Nanobody Mutations at an Interface with YxiS

The target is YxiS from Bacillales: MEEHNDKEKQIIESFKQDENMMALVFAQWCINHDLSPEELYTEAYGDASNPVLHEAIALTVPKEEAGEIDTQTLLGVLAMFGNDALAEVVTKHQPKRKDR

The starting nanobody, numbered sequentially along its chain: EVQLVESGGGVVQPGGSLRLSCAASGFTFSIYAMYWYRQAAGIERELIAAINRGGNTYYVDSVKGRFTISRDNSENTMYLQMNSLRAEDTGLYYCARFELGLSPRGRGPFVDLSWGQGTLVTVSS

Computed backbone of the complex, before any changes:
Amino acid sequence: MEEHNDKEKQIIESFKQDENMMALVFAQWCINHDLSPEELYTEAYGDASNPVLHEAIALTVPKEEAGEIDTQTLLGVLAMFGNDALAEVVTKHQPKRKDR
Amino acid sequence: EVQLVESGGGVVQPGGSLRLSCAASGFTFSIYAMYWYRQAAGIERELIAAINRGGNTYYVDSVKGRFTISRDNSENTMYLQMNSLRAEDTGLYYCARFELGLSPRGRGPFVDLSWGQGTLVTVSS
Repeated sequence: MEEHNDKEKQIIESFKQDENMMALVFAQWCINHDLSPEELYTEAYGDASNPVLHEAIALTVPKEEAGEIDTQTLLGVLAMFGNDALAEVVTKHQPKRKDR
Repeated sequence: EVQLVESGGGVVQPGGSLRLSCAASGFTFSIYAMYWYRQAAGIERELIAAINRGGNTYYVDSVKGRFTISRDNSENTMYLQMNSLRAEDTGLYYCARFELGLSPRGRGPFVDLSWGQGTLVTVSS
């Protein structure tokens, strides 16, 4: 249906901006770790009504289809855009190392 | 097509300096965040520094105070100034940016990294 193509085109067009790419990286990292992007965003900022976040969530794919997004890269992306609160939440929720 | 070409690597003594360059083409460089990664032998590539379109930067702790990332949008070039080099800085250095890739099943775009061939930095006495 044309509606599916139009929505996908709108999401792709919005992806031209660095801030939208950051939201996508965050949302996909959450999906890859069985976390809710909306819950972590709310923990950091008090609500998850940001339309950019919702568009990014719609673009995510199941973790079985996604490439790995290492947590350090996500933290660097968040820090670069001044999202220290979200970076702290990500650090709190990151998976444990398999050292032992 | 998108091309990222790293240069400026070489052999230096501990405490020495190098300046790496990343020449970019095939996309609107000025609106993209850019990243430096490095890969030591036997280790996965790791992020070391990043810079966004507005000039805000990020560094991992091991390079803070020694490395400086910068960009010149008029030259479509990103730089990494590396000072006080140590043996552990030896590795292959890549510049990168995020791009949309297709998922393995073609369900829609997903974010992935695009990077060049790398430039080798060797820190040895």

All structures and binding changes here come from a model's predictions, not from measurement.

What does leucine in place of Pro109 do in the binder's CDR3?

Result: The mutation is predicted to boost binding, and this mutant becomes the parent sequence. Proline touches target Ile12 and Leu59, whereas leucine reaches target Phe15, Leu24 and Leu59. It also forms a backbone hydrogen bond with Leu59, plausibly using the amide hydrogen that proline lacks.

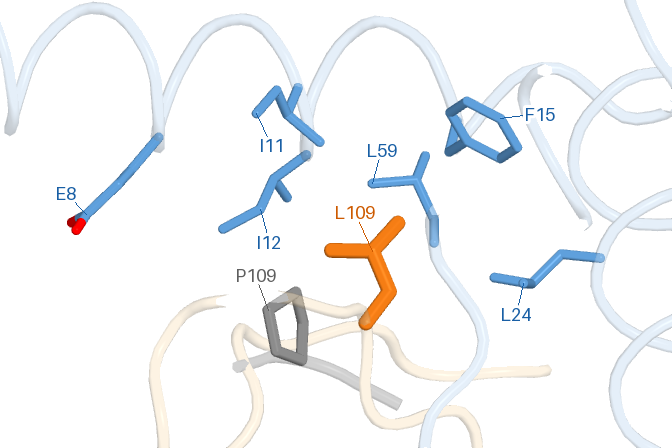
Leucine (orange) in place of Pro109 (gray), with target Ile12, Phe15, Leu24 and Leu59 (blue). Throughout, dashed lines are the polar contacts of just the one model drawn; a bond that most other predictions lack is treated as absent in the text.

How about phenylalanine in place of Asn56 in CDR2, with tyrosine in place of Leu102 in CDR3?

Result: The calculation strongly disfavors the pair. Phe56 only grazes target Met80, losing asparagine's hydrogen bond to that backbone. Tyr102 keeps leucine's contacts with target Glu8 and Ile12 and adds a hydrogen bond to Glu8. Either new ring could be responsible.

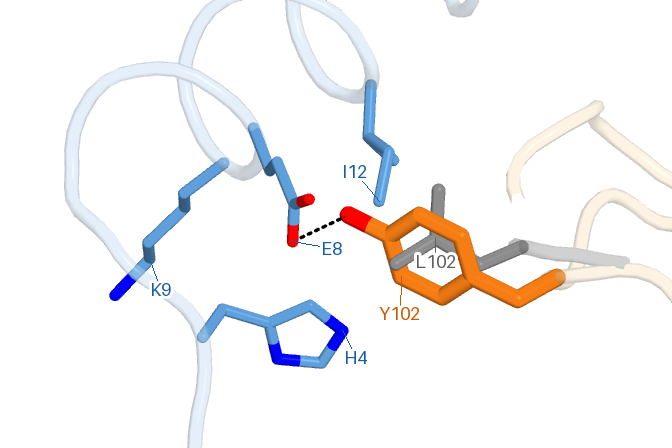
Tyrosine in place of Leu102, with target Glu8 and Ile12.

What follows from isoleucine in place of Ala50 and valine in place of Thr57, both in CDR2?

Result: This mutant is predicted to destabilize the complex. Ile50 extends alanine's contact with target Met80 to Gly76 and Val77, while position 57 stays peripheral. However, binder Tyr35 loses Met80, and binder Arg53 and Asn56 lose hydrogen bonds, suggesting that the branched side chains disturb their neighbors.

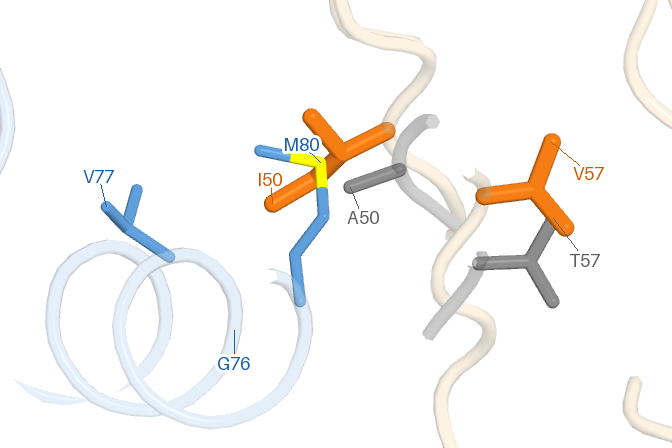
Isoleucine in place of Ala50 and valine in place of Thr57, with target Gly76, Val77 and Met80.

How does CDR3 respond to arginine in place of Leu102 and isoleucine in place of Phe110?

Result: The pair is strongly favored by the calculation and joins the parent sequence. Arg102 trades leucine's packing against target Glu8 and Ile12 for a salt bridge with Glu8. Ile110 meets the hydrophobic target Val61, whereas phenylalanine lies along target Glu65 to Gly67. Binder Ile31 also gains a backbone hydrogen bond with target Asp18. Neither mutation can be credited alone.

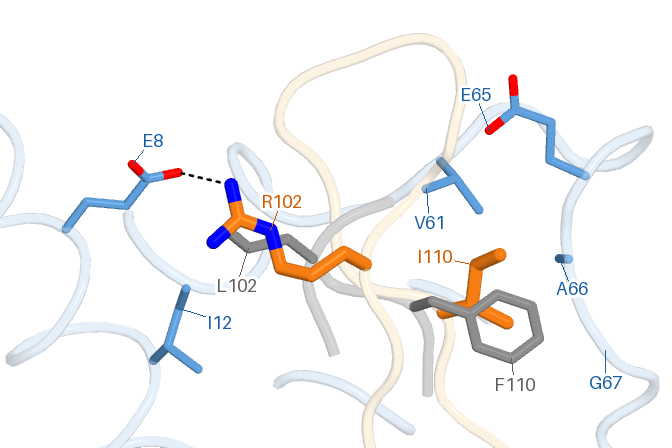
Arginine in place of Leu102 and isoleucine in place of Phe110, with target Glu8, Val61 and Glu65.

What happens with glycine in place of Asn52 in CDR2?

Result: Binding is predicted to diminish. Asparagine rests against target Met80 and Phe81, but glycine, with no side chain, scarcely reaches Met80. The binder's Ile31 bond to target Asp18 and its salt bridge to target Glu8 also disappear, so Asn52 may help seat the wider interface.

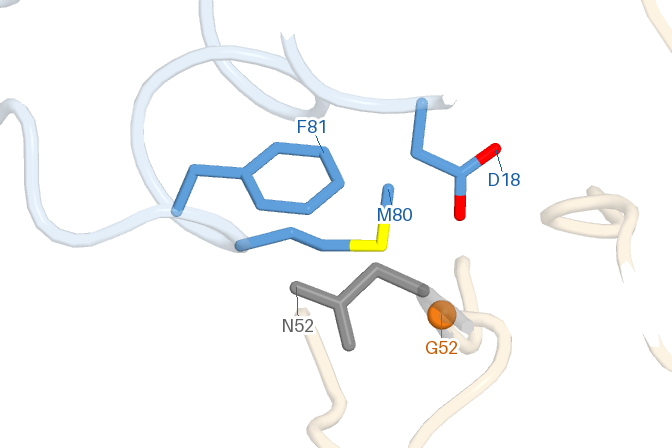
Glycine in place of Asn52, with target Asp18, Met80 and Phe81.

And proline in place of Thr57 in CDR2, with glutamate in place of Ser103 in CDR3?

Result: Predicted binding is about the same, and the parent sequence stays. Position 57 has little contact to lose. Glu103 gives up serine's hydrogen bond to target Glu65 and brings a like charge close to it, perhaps offset by new packing against target Val61 and Glu65.

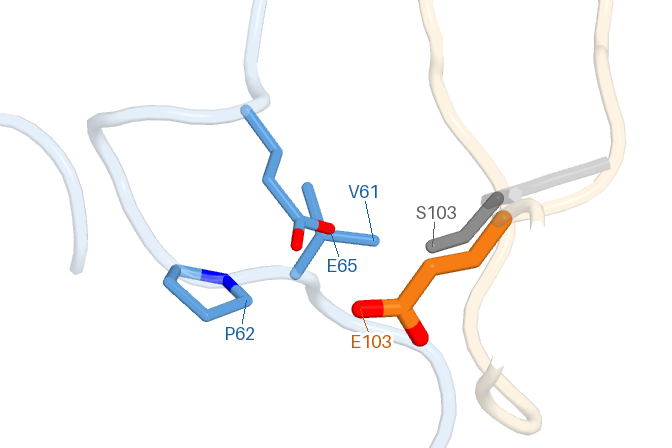
Glutamate in place of Ser103, with target Val61 and Glu65.

What would you expect from lysine in place of Arg53 in CDR2 and isoleucine in place of Leu100 in CDR3?

Result: The mutant is disfavored by the calculation. Lys53 keeps the backbone hydrogen bond to target Asp18, and Ile100 retains target Phe15, Lys16 and Met21 while adding Leu24. These contacts do not explain the decline, though binder Ile31 loses its hold on target Lys16 and Asp18.

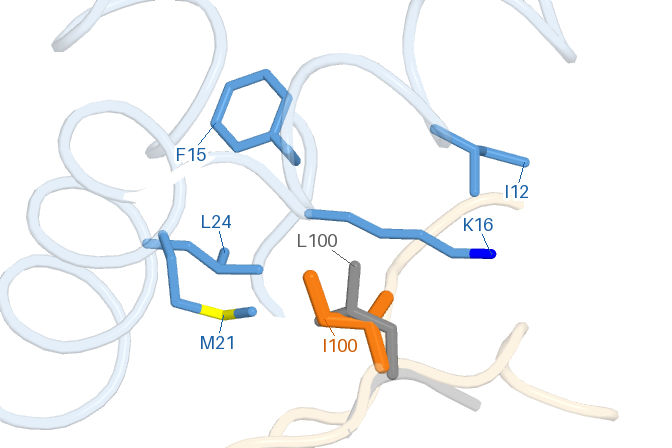
Isoleucine in place of Leu100, with target Phe15, Lys16, Met21 and Leu24.

What about serine in place of Asn56 in CDR2 and isoleucine in place of Phe98 in CDR3?

Result: Together they are predicted to diminish binding sharply. Position 56 only brushes target Met80 either way. Phe98 spans target Met21, Val25 and Thr73, while isoleucine reaches just Met21, suggesting that this largely nonpolar patch needs a broad ring.

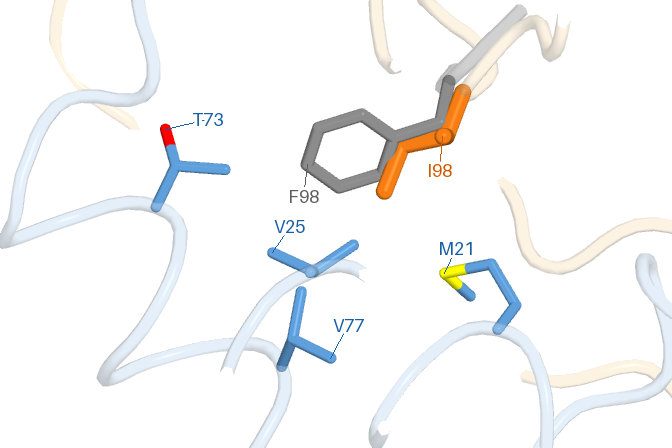
Isoleucine in place of Phe98, with target Met21, Val25 and Thr73.

How does isoleucine in place of Leu100 fare alongside tyrosine in place of Val111, also in CDR3?

Result: The complex is predicted to be greatly destabilized. Ile100 keeps target Phe15 and Lys16 but loses Met21, and position 111 shifts from target Leu24 and Gln28 to Val25 and Ile69. The bulky tyrosine may displace the loop, though its effect is not isolated.

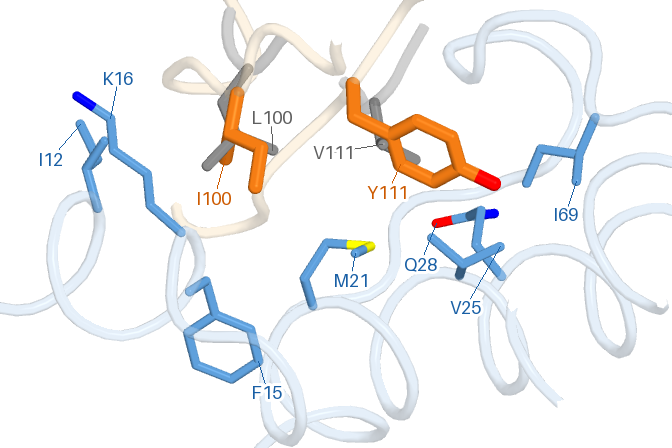
Isoleucine in place of Leu100 and tyrosine in place of Val111, with target Phe15, Met21, Val25 and Ile69.

What comes of aspartate in place of Tyr32 in CDR1 and leucine in place of Tyr58 in CDR2?

Result: This mutant is heavily disfavored by the calculation. Asp32 loses tyrosine's contact with target Lys16. Tyr58 covers target Gly76, Ala79 and Met80, whereas leucine meets target Phe15, Met80 and Phe81, implying a shifted binder. A flat ring probably suits the small residues of that helix better.

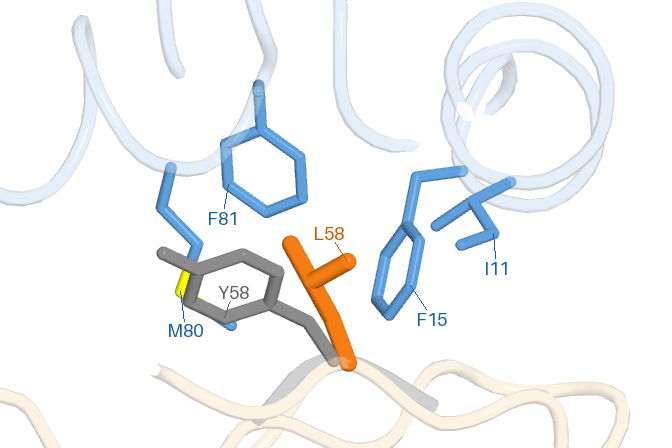
Leucine in place of Tyr58, with the old binder laid onto the new pose beside target Phe15, Met80 and Phe81.

What if CDR1 carries leucine in place of Ala33 and aspartate in place of Tyr35?

Result: Predicted binding diminishes steeply. Leu33 makes fuller contact than alanine, meeting target Met21 and Met80, but Asp35 abandons tyrosine's contacts with target Val77 and Met80. A short, charged side chain is probably a poor partner for that hydrophobic surface.

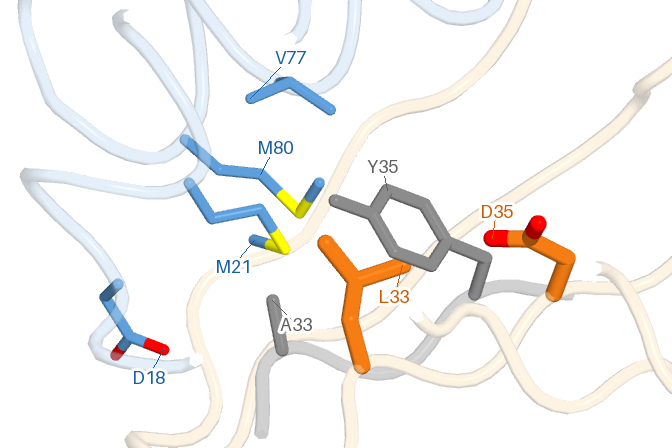
Leucine in place of Ala33 and aspartate in place of Tyr35, with target Met21, Val77 and Met80.

In CDR3, what do glutamate in place of Arg102 and leucine in place of Ile110 do?

Result: The calculation has no clear preference, so neither is kept. Glu102 loses the salt bridge to target Glu8, while Leu110 still touches target Val61. The bridge therefore seems dispensable, hinting that an aliphatic residue at 110 matters more.

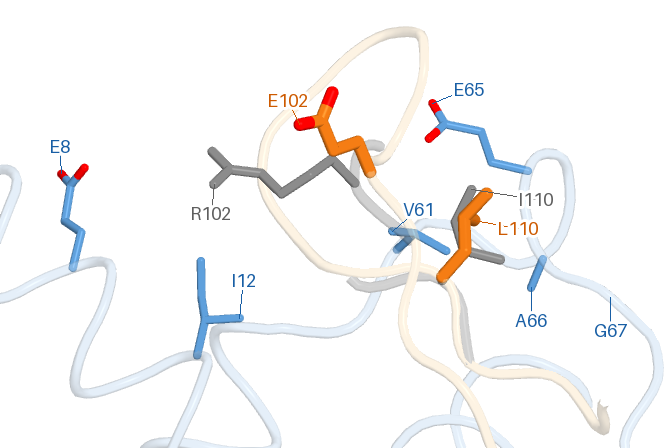
Glutamate in place of Arg102 and leucine in place of Ile110, with target Glu8 and Val61.

What is the effect of tyrosine in place of Arg107 in CDR3?

Result: Predicted stability hardly moves, and the parent sequence stands. Neither side chain makes lasting contact with the target, which likely explains the indifference.

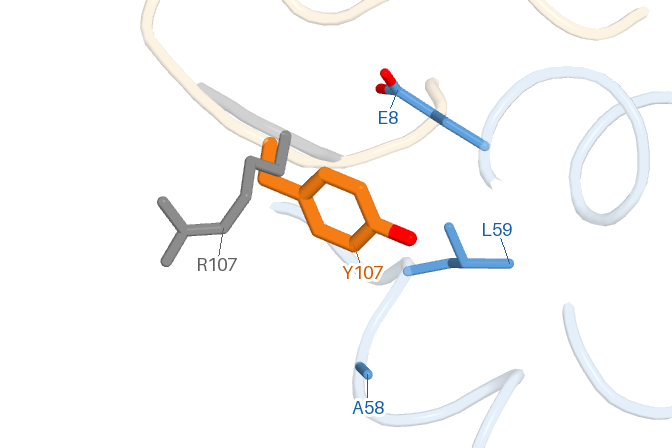
Tyrosine in place of Arg107, with target Glu8, Ala58 and Leu59.

How about glutamate in place of Tyr32 in CDR1, with serine in place of Arg53 in CDR2?

Result: These mutations are predicted to stabilize the complex, and both enter the parent sequence. Ser53 keeps the backbone hydrogen bond to target Asp18 and replaces arginine's packing with another hydrogen bond, as suits a hydroxyl beside a carboxylate. Glu32 touches target Lys16 more lightly than tyrosine does, and binder Asn52 gains a bond to the backbone of target Met80. The added bonds may account for the gain.

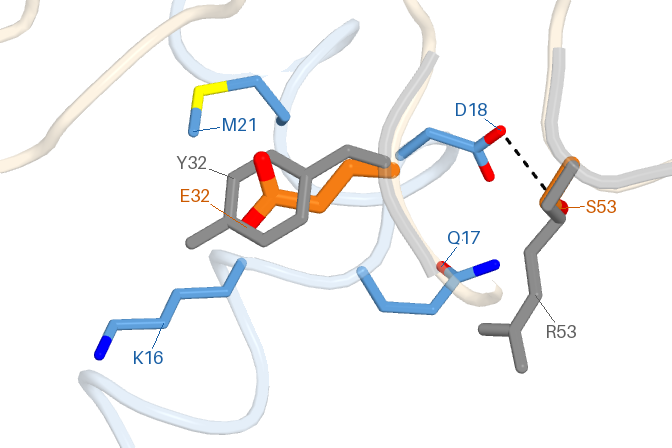
Glutamate in place of Tyr32 and serine in place of Arg53, with target Lys16 and Asp18.

What happens with phenylalanine in place of Tyr58 in CDR2 and tryptophan in place of Arg105 in CDR3?

Result: Computed binding is essentially level, so the mutant is set aside. Phe58 still covers target Gly76 and Ala79 and adds Met80, suggesting that the ring matters more than its hydroxyl. Trp105 lies against target Glu65, as arginine does.

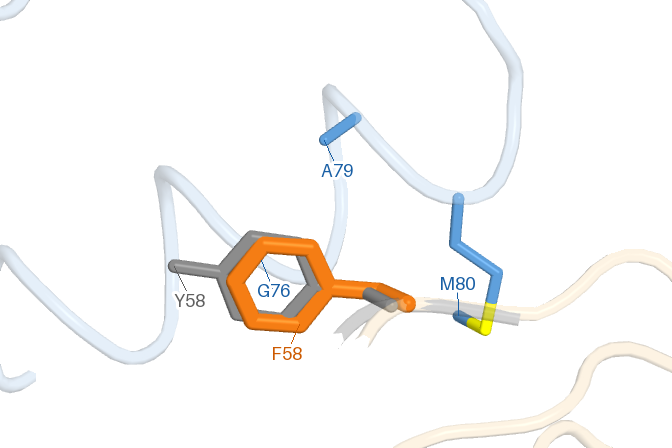
Phenylalanine in place of Tyr58, with target Gly76, Ala79 and Met80.

What of leucine in place of Ala33 in CDR1, now with phenylalanine in place of Asn52 in CDR2?

Result: The calculation disfavors this by a wide margin. Leu33 spreads beyond target Met80 to Asp18 and Phe81, both of which Phe52 also touches. Asparagine's bond to Met80 goes, as do bonds from binder Ile31 and Ser53 to Asp18. The added bulk probably crowds this polar site.

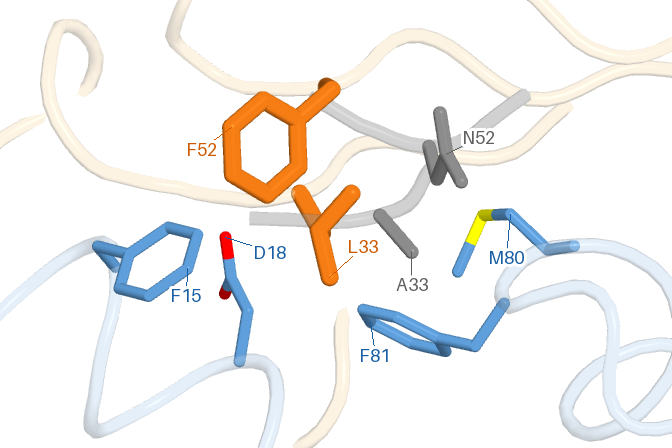
Leucine in place of Ala33 and phenylalanine in place of Asn52, with target Asp18, Met80 and Phe81.

How do methionine in place of Ala50 in CDR2 and tyrosine in place of Phe98 in CDR3 fare?

Result: The complex is predicted to be about as stable, and the parent sequence remains. Tyr98 preserves the ring's contacts with target Met21, Val25 and Thr73. Flexible Met50 reaches beyond target Met80 to Thr73, Gly76 and Val77, perhaps balancing the Met80 interactions that binder Tyr35 and Asn52 lose.

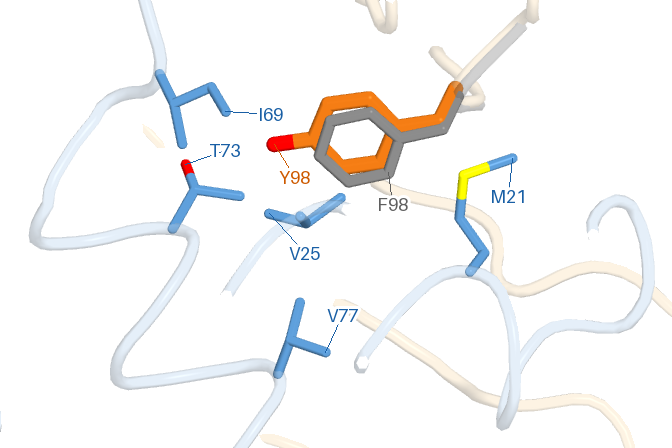
Tyrosine in place of Phe98, with target Met21, Val25 and Thr73.

What does serine in place of Ile31 do in CDR1?

Result: It is neither favored nor disfavored by the calculation, and is not kept. Serine loses isoleucine's contacts with target Lys16 and Gln17 but retains the backbone hydrogen bond with target Asp18, apparently the more important interaction.

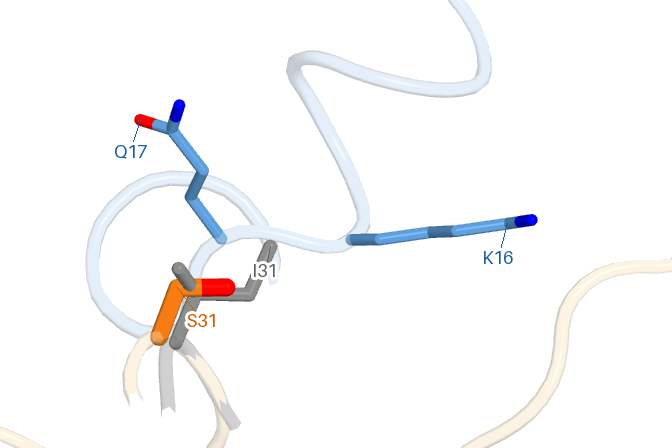
Serine in place of Ile31, with target Lys16 and Gln17.

The best design overall, strongly favored over the start by the calculation, carries Glu32, Ser53, Arg102, Leu109 and Ile110: EVQLVESGGGVVQPGGSLRLSCAASGFTFSIEAMYWYRQAAGIERELIAAINSGGNTYYVDSVKGRFTISRDNSENTMYLQMNSLRAEDTGLYYCARFELGRSPRGRGLIVDLSWGQGTLVTVSS

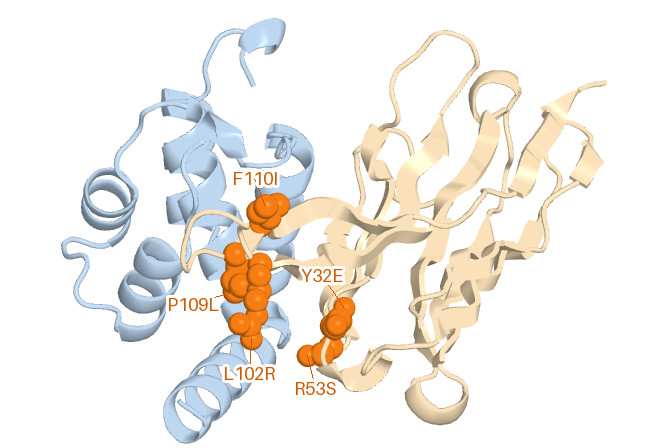
The whole final complex, with the target pale blue, the binder pale orange and side chains that differ from the start as orange spheres.

So what does YxiS want from a binder? The predictions favor aromatic rings at binder positions 35, 58 and 98, against the target helices bearing Met21, Val25 and Thr73 to Met80. They favor leucine at binder 109 beside target Leu59, and isoleucine or leucine at 110 beside target Val61. They also favor hydrogen bonds from binder Ser53 and the backbone of 31 to target Asp18, and from binder Asn52 to target Met80. Binder positions 31, 103, 105 and 107 tolerate the changes tried, and 102 accepts either charge.

The predictions argue against removing those rings, putting glycine at 52, or adding bulk at 33, 52 or 111, and against isoleucine at 50 or 100. Most of these warnings come from paired mutations, so they apply more firmly to the combinations than to any one residue.